Student: The target is ribonuclease VapC from Brachybacterium nesterenkovii: MTAPTDLAVLDASIVIAAQNPAEPLHDRVLSLLDEAAGLPWILHPLTHTELLVLPARAGGADAVARYQGLLTELGIEAAEPDGPADLHRREARVELAELRARTGLKLPDAAVLHLAVGTGALLLTLDERLARAARDEGVEVLGF

The starting binder is a nanobody, with both chains numbered sequentially: EVQLVESGGGLVQAGGSLRLSCVASGINYDLPYIAWYRQPPGNERDWVATILGIILLYADSVKGRFTVSRDNAKNTLYLQMNSLEPEDTATYYCWDFKRDIWGQGTLVTVSS

A model of the two together, with the target as the first chain:
């Protein structure tokens, strides 16, 4: 049973495909983002970290700062620290461990799903395994 | 095998302009991830600009003066350098940071 949600969680595959026209699913991702344009877009902190790796490799701290500014300009923000998936909370870490155990997802993907479950967010992903696990958890998914 | 070759360097007066080229052999659609670096004489390599798909990132020191562009038909990346200053004197390199391939470099000298 799906319900409307007030925000969208993007995984790294969505952002990477959006920024690179050579990605096979570039145009599809732009269409999915257009469908979600009326919602705030957030990233799990680990997703945010993942997106900074190439800028960091390419130009260090300066390139990272420029890239972060562009994400902010596009309205893409990292999840707030005291939210339902804040791993400083023991209960959140237990929830994430249980989620990983029952879905078999790698920890970064399980963390993204944990945020989506905890916030009731719409999940945007191009990852088939993440999408399937998300639907099994009752999360509405765009992309697959 | 992918190879990168820079060109367009030379001697220019302060306030002048140059356009550097980075030509890639053997590939056309695999260059979404290129950085420009420069190494001033006797100094470390400094980041200048990066192409990350459609995203263009510039170091503060060159923002507004340097522009990166792409000509897919020629498999060439350009660095347009305007309002050059003596501190822009360096060997300029292009770098495919996904494949970790560097060009040989092209020397730019800006005189007072």
């Amino acid at each position: 049973m799906t319900a409307p949600t007030d925000l969208a969680v993007l995984d790294a595959s969505i952002v990477i495909a959006a920024q690179n026209p050579a990605e096979p699913l570039h145009d599809r991702v732009l269409s999915l983002l257009d469908e979600a344009a009326g919602l705030p877009w957030i990233l799990h902190p680990l997703t945010h970290t993942e997106l900074l790796v190439l800028p960091a490799r390419a130009g260090g701290a300066d390139a990272v700062a420029r890239y972060q500014g562009l994400l902010t300009e596009l309205g893409i923000e990292a999840a707030e620290p005291d939210g339902p998936a804040d791993l400083h909370r023991r209960e959140a870490r237990v929830e994430l461990a249980e989620l990983r155990a029952r879905t078999g997802l790698k920890l970064p993907d399980a963390a993204v799903l944990h945020l989506a479950v905890g916030t009731g967010a719409l999940l945007l992903t191009l990852d088939e395994r993440l999408a399937r696990a998300a639907r099994d958890e009752g999360v509405e998914v765009l992309g697959f | 095998e992918v190879q990168l070759v820079e060109s367009g360097g030379g001697l220019v007066q302060a306030g002048g302009s140059l356009r550097l080229s980075c030509v890639a052999s053997g590939i056309n659609y695999d260059l979404p991830y290129i950085a420009w670096y420069r190494q001033p004489p006797g100094n470390e390599r400094d980041w200048v600009a990066t192409i990350l798909g459609i995203i263009l990132l510039y170091a503060d020191s060159v923002k507004g003066r340097f522009t990166v562009s792409r000509d897919n038909a020629k498999n060439t990346l350009y660095l347009q350098m305007n309002s050059l200053e003596p501190e822009d004197t360096a060997t300029y390199y292009c770098w495919d940071f996904k494949r970790d391939i560097w060009g040989q470099g092209t020397l730019v000298t800006v005189s007072s």

All structures and binding effects here are computed, not measured.

My first candidate is L52I, at a binder leucine resting against the target's L54, P55 and Y67. What happens to binding?

Tutor: Predicted binding stays about level. Isoleucine keeps target L54 and P55 but loses Y67, so an equally large hydrophobic residue seems tolerated. The starting design remains the reference, the best so far, on which each candidate is built and against which it is judged.

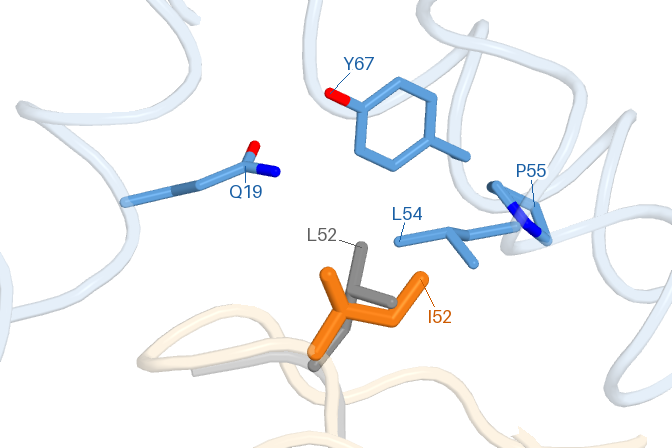
L52I is shown with target Q19, L54, P55 and Y67, with the old side chain gray, the new orange and the target's residues blue. In every panel, a dashed line is a polar contact in that particular model; the description keeps to bonds found in a majority of the models.

Student: Binder Y33 hydrogen-bonds to target N20 and touches L54, while binder L57 meets target A63, R66 and Y67. Is Y33L with L57Y a gain or a loss?

Tutor: Seemingly a large loss in predicted binding. No reliable bound arrangement emerges, so I can't describe new contacts or separate the two substitutions.

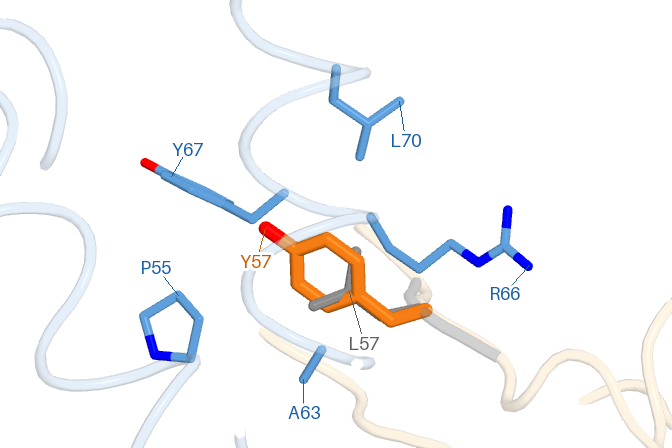
L57Y is overlaid on the reference pose beside target P55, A63, R66, Y67 and L70.

Student: Binder F97 lies against target L54, R57 and A58, with a backbone hydrogen bond to R57. What would you expect from F97W?

Tutor: Expect much weaker binding. The nanobody can't be placed with confidence, perhaps because tryptophan's double ring is too large for this spot.

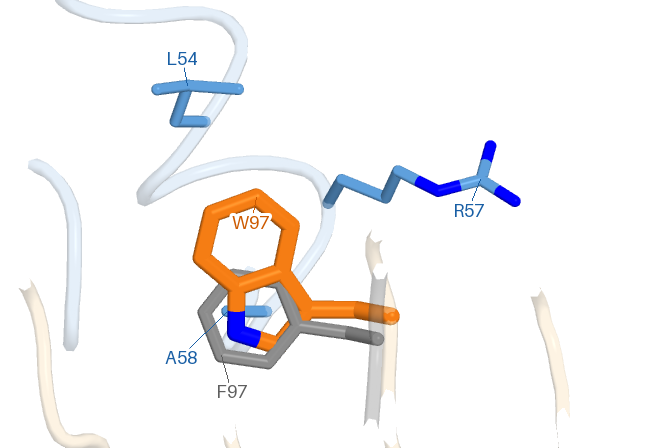
F97W appears with target L54, R57 and A58.

Student: Binder Y29 makes no consistent contact with the target. Would Y29F mature affinity?

Tutor: No, it erodes predicted affinity. Phenylalanine makes no steady contact either, but binder Y33 loses its hydrogen bond to target N20. The missing hydroxyl might help shape the CDR1 loop, though direct contacts don't explain the result.

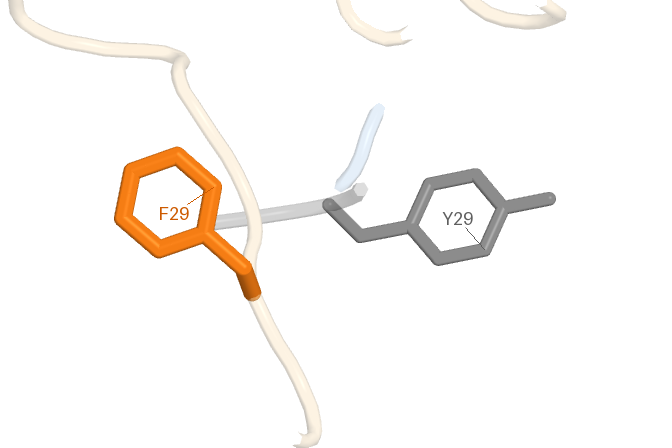
Y29F is shown with the old binder overlaid on the new pose and no target residue close enough to draw.

Student: Would L52G with L57Y help engagement? Binder L52 touches target L54, P55 and Y67, and binder L57 touches target A63, R66 and Y67.

Tutor: No, the pair is predicted to hinder it badly, leaving no trustworthy pose. Glycine removes a hydrophobic side chain and tyrosine adds bulk, and either could be responsible.

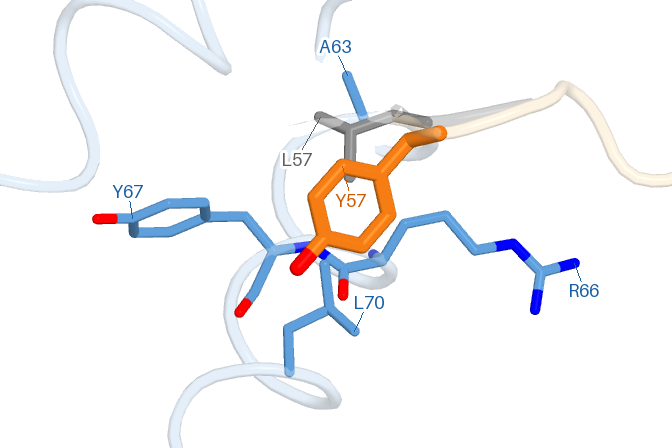
L57Y is superimposed on the reference pose near target A63, R66, Y67 and L70.

Student: What's your verdict on L52V alone, trimming that leucine beside target L54, P55 and Y67?

Tutor: A major hindrance in the predictions, with no convincing complex. Isoleucine also branches near the backbone and is tolerated, so valine may simply be too short to fill the space.

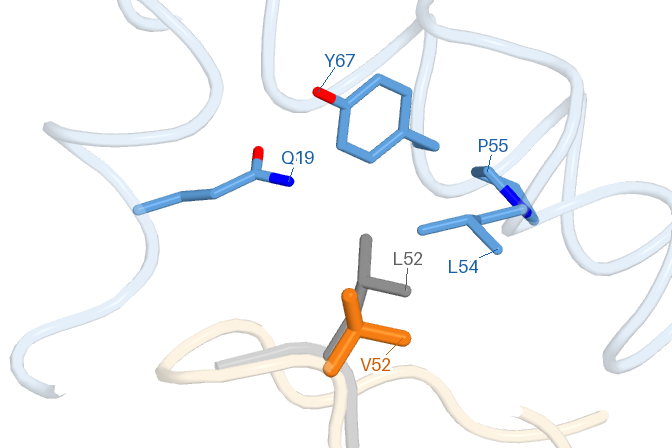
L52V is overlaid on the reference pose with target Q19, L54, P55 and Y67.

Student: Binder G53 grazes target Q19 and N20, and binder I55 sits against target Q19, Y67 and L70. What happens with G53P plus I55V?

Tutor: Computed binding drops sharply, and the placement becomes uncertain. Proline may strain the CDR2 loop, or valine may give up useful packing; this pair can't tell us which.

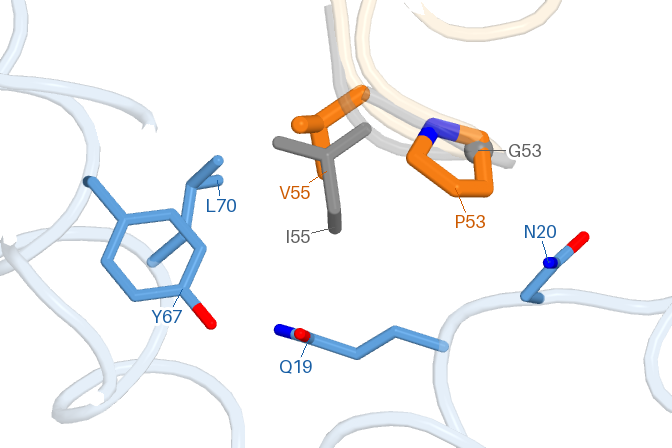
G53P and I55V appear with target Q19, N20, Y67 and L70.

Student: And I55F, at that same contact with target Q19, Y67 and L70: gain or loss?

Tutor: A predicted gain. Phenylalanine keeps those partners and also reaches target L74. Its ring probably covers more of this hydrophobic helix face. The I55F candidate becomes the reference.

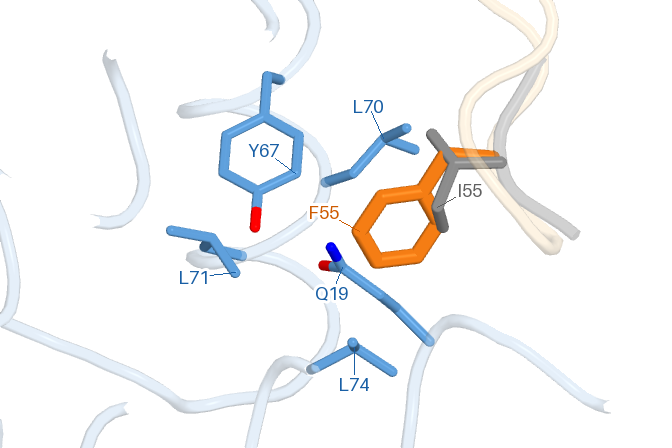
I55F is shown with target Q19, Y67, L70, L71 and L74.

Student: In this reference, binder Y33 leans on target L54. What would you expect from Y33W?

Tutor: Expect weaker binding. Tryptophan loses target L54 and only brushes N20, suggesting that the larger ring can't settle where tyrosine does.

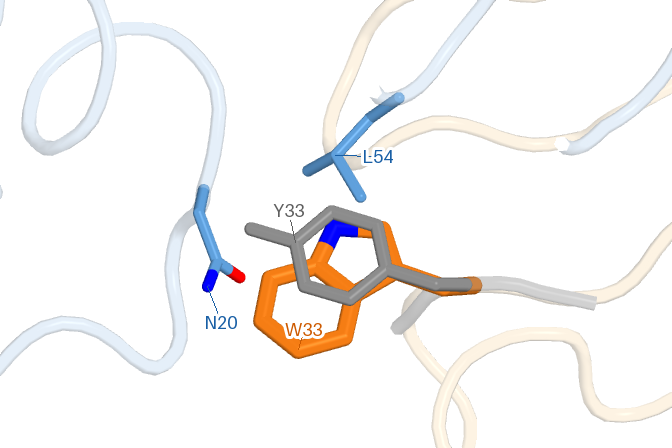
Y33W appears with target N20 and L54.

Student: Binder F55 contacts target Q19, Y67, L70 and L74. Would F55H be affinity-maturing?

Tutor: No, modelled affinity falls steeply. Histidine still touches target Q19, Y67 and L70, and even hydrogen-bonds to Q19, but it loses L74. That bond apparently can't compensate for putting a smaller, more polar ring on a greasy surface.

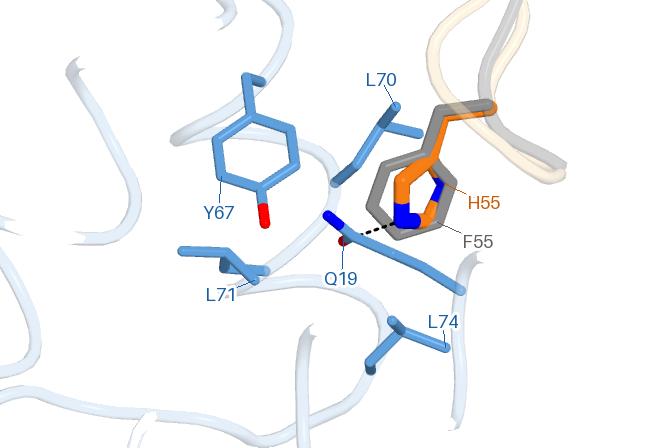
F55H is shown with target Q19, Y67, L70, L71 and L74.

Student: Binder L57 now rests on target R66 and Y67. Would L57Y by itself help engagement?

Tutor: No, it is expected to hinder engagement severely. No dependable pose remains, possibly because tyrosine crowds the helix. This substitution could account for the earlier losses in pairs containing it, though its partners there aren't thereby cleared.

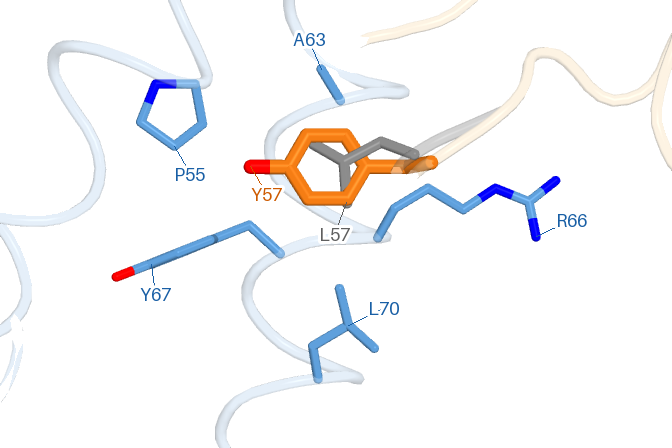
L57Y appears with target P55, A63, R66, Y67 and L70.

Student: What's your verdict on F97W with F55 in place? Here binder F97 touches target L54 and A58 and keeps its backbone bond to R57.

Tutor: Again a severe predicted hindrance, without a credible bound arrangement. Seeing this in both backgrounds strengthens the suspicion that room is limited there.

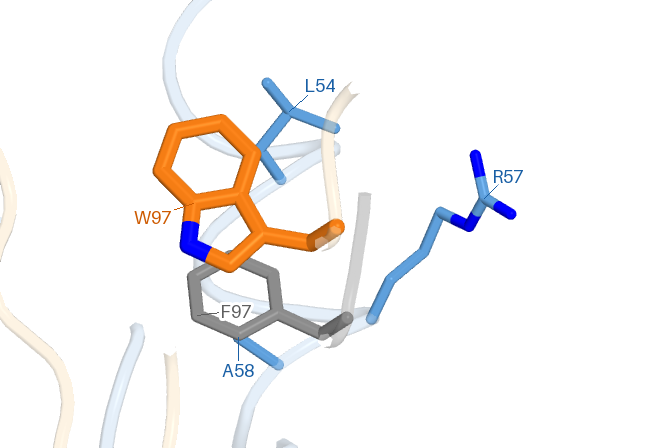
F97W is drawn beside target L54, R57 and A58.

Student: Binder T50 sits against target A58. What happens to binding with T50I?

Tutor: Predicted binding increases. Isoleucine still meets target A58, while binder W47 loses target A63 and binder L57 loses target Y67, so the contacts alone don't explain the gain. Plausibly a nonpolar side chain suits alanine's methyl group better than threonine with its hydroxyl. The reference now carries T50I and I55F.

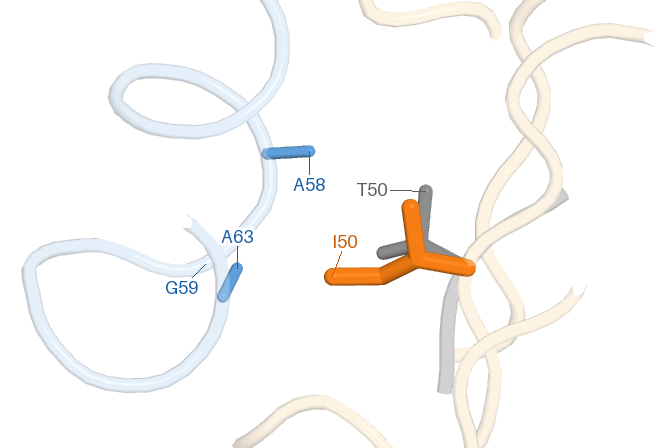
T50I appears with target A58, G59 and A63.

Student: Binder I50 touches target A58, and binder A59 just skims target R66. Is I50M with A59Y a gain or a loss?

Tutor: Seemingly a heavy loss in computed binding. Methionine reaches target A63 as well as A58, tyrosine only grazes target D62, and binder F55 loses target Q19. The added bulk may shift the binder, but neither substitution can be singled out.

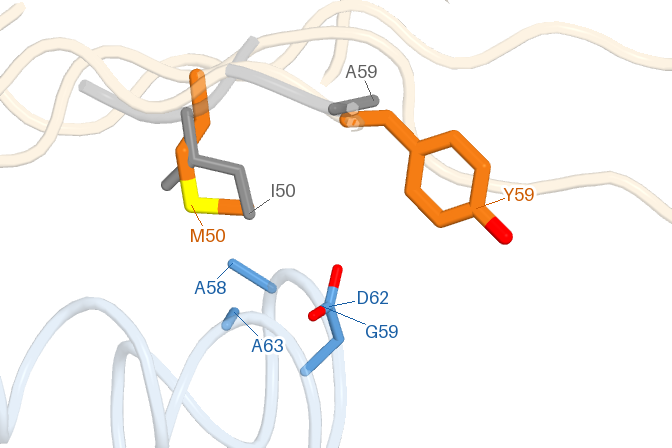
I50M and A59Y are shown with target A58, G59, D62 and A63.

Student: Binder P32 contacts target N20, and binder L52 now lies against target P55. What would you expect from P32D with L52I?

Tutor: Expect stronger binding. Aspartate keeps target N20 and hydrogen-bonds to the backbone of A22, while isoleucine touches target P55 and Y67. Binder Y33 gains a hydrogen bond to target Q19, although binder F55 loses its contact with that residue.

Aspartate may suit the target loop because its carboxylate can accept a bond from an exposed backbone amide. L52I alone is roughly neutral, but in a different background, so the credit stays with the pair. Both join the reference.

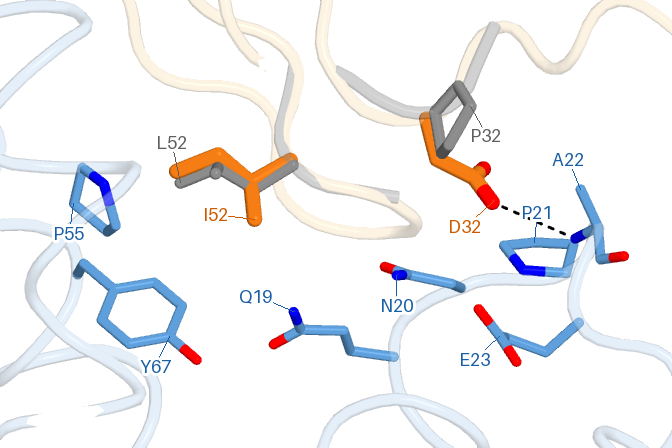
P32D and L52I appear with target Q19, N20, P21, A22, E23, P55 and Y67.

Student: Which design is best overall?

Tutor: The one carrying P32D, T50I, L52I and I55F. It is predicted to bind far better than the start, with a confidently modelled interface: EVQLVESGGGLVQAGGSLRLSCVASGINYDLDYIAWYRQPPGNERDWVAIIIGIFLLYADSVKGRFTVSRDNAKNTLYLQMNSLEPEDTATYYCWDFKRDIWGQGTLVTVSS

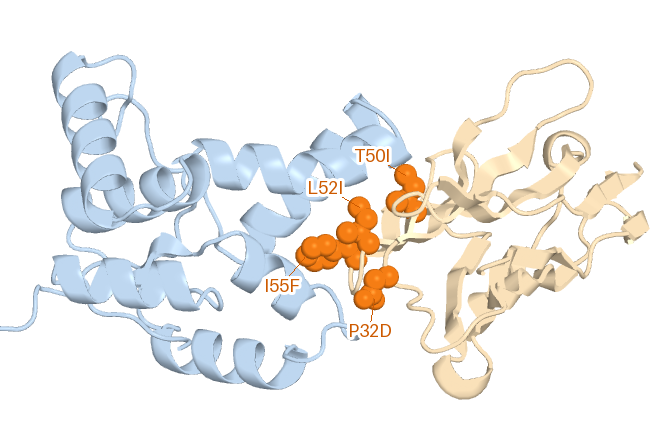
The whole final complex shows the target in pale blue and the binder in pale orange, with side chains that differ from the start as orange spheres.

Student: So what does this target want from a binder?

Tutor: The predictions favor closely fitted hydrophobic side chains in CDR2 against the target's helices. That means phenylalanine at binder position 55 for target Y67, L70 and L74, isoleucine at 50 for target A58, isoleucine or leucine at 52 near target P55, and leucine at 57 for target A63 and R66. In CDR3, W95 and F97 together cover target L54, R57 and A58.

Around target Q19 to A22, they favor hydrogen-bonding partners: binder D32 for the A22 backbone, Y33 for Q19 and N20, and the backbone of binder I54 for that of Q19. The framework also takes part, though no candidate tests it. Its Y37 bonds to the backbone of target A58, W47 lies on target G59, D62 and R66, and D60 forms a salt bridge with target R66.

On the binder, the predictions argue against tryptophan at 33 or 97, tyrosine at 57, valine at 52 and histidine at 55. They also favor keeping Y29, even though it has no steady contact with the target.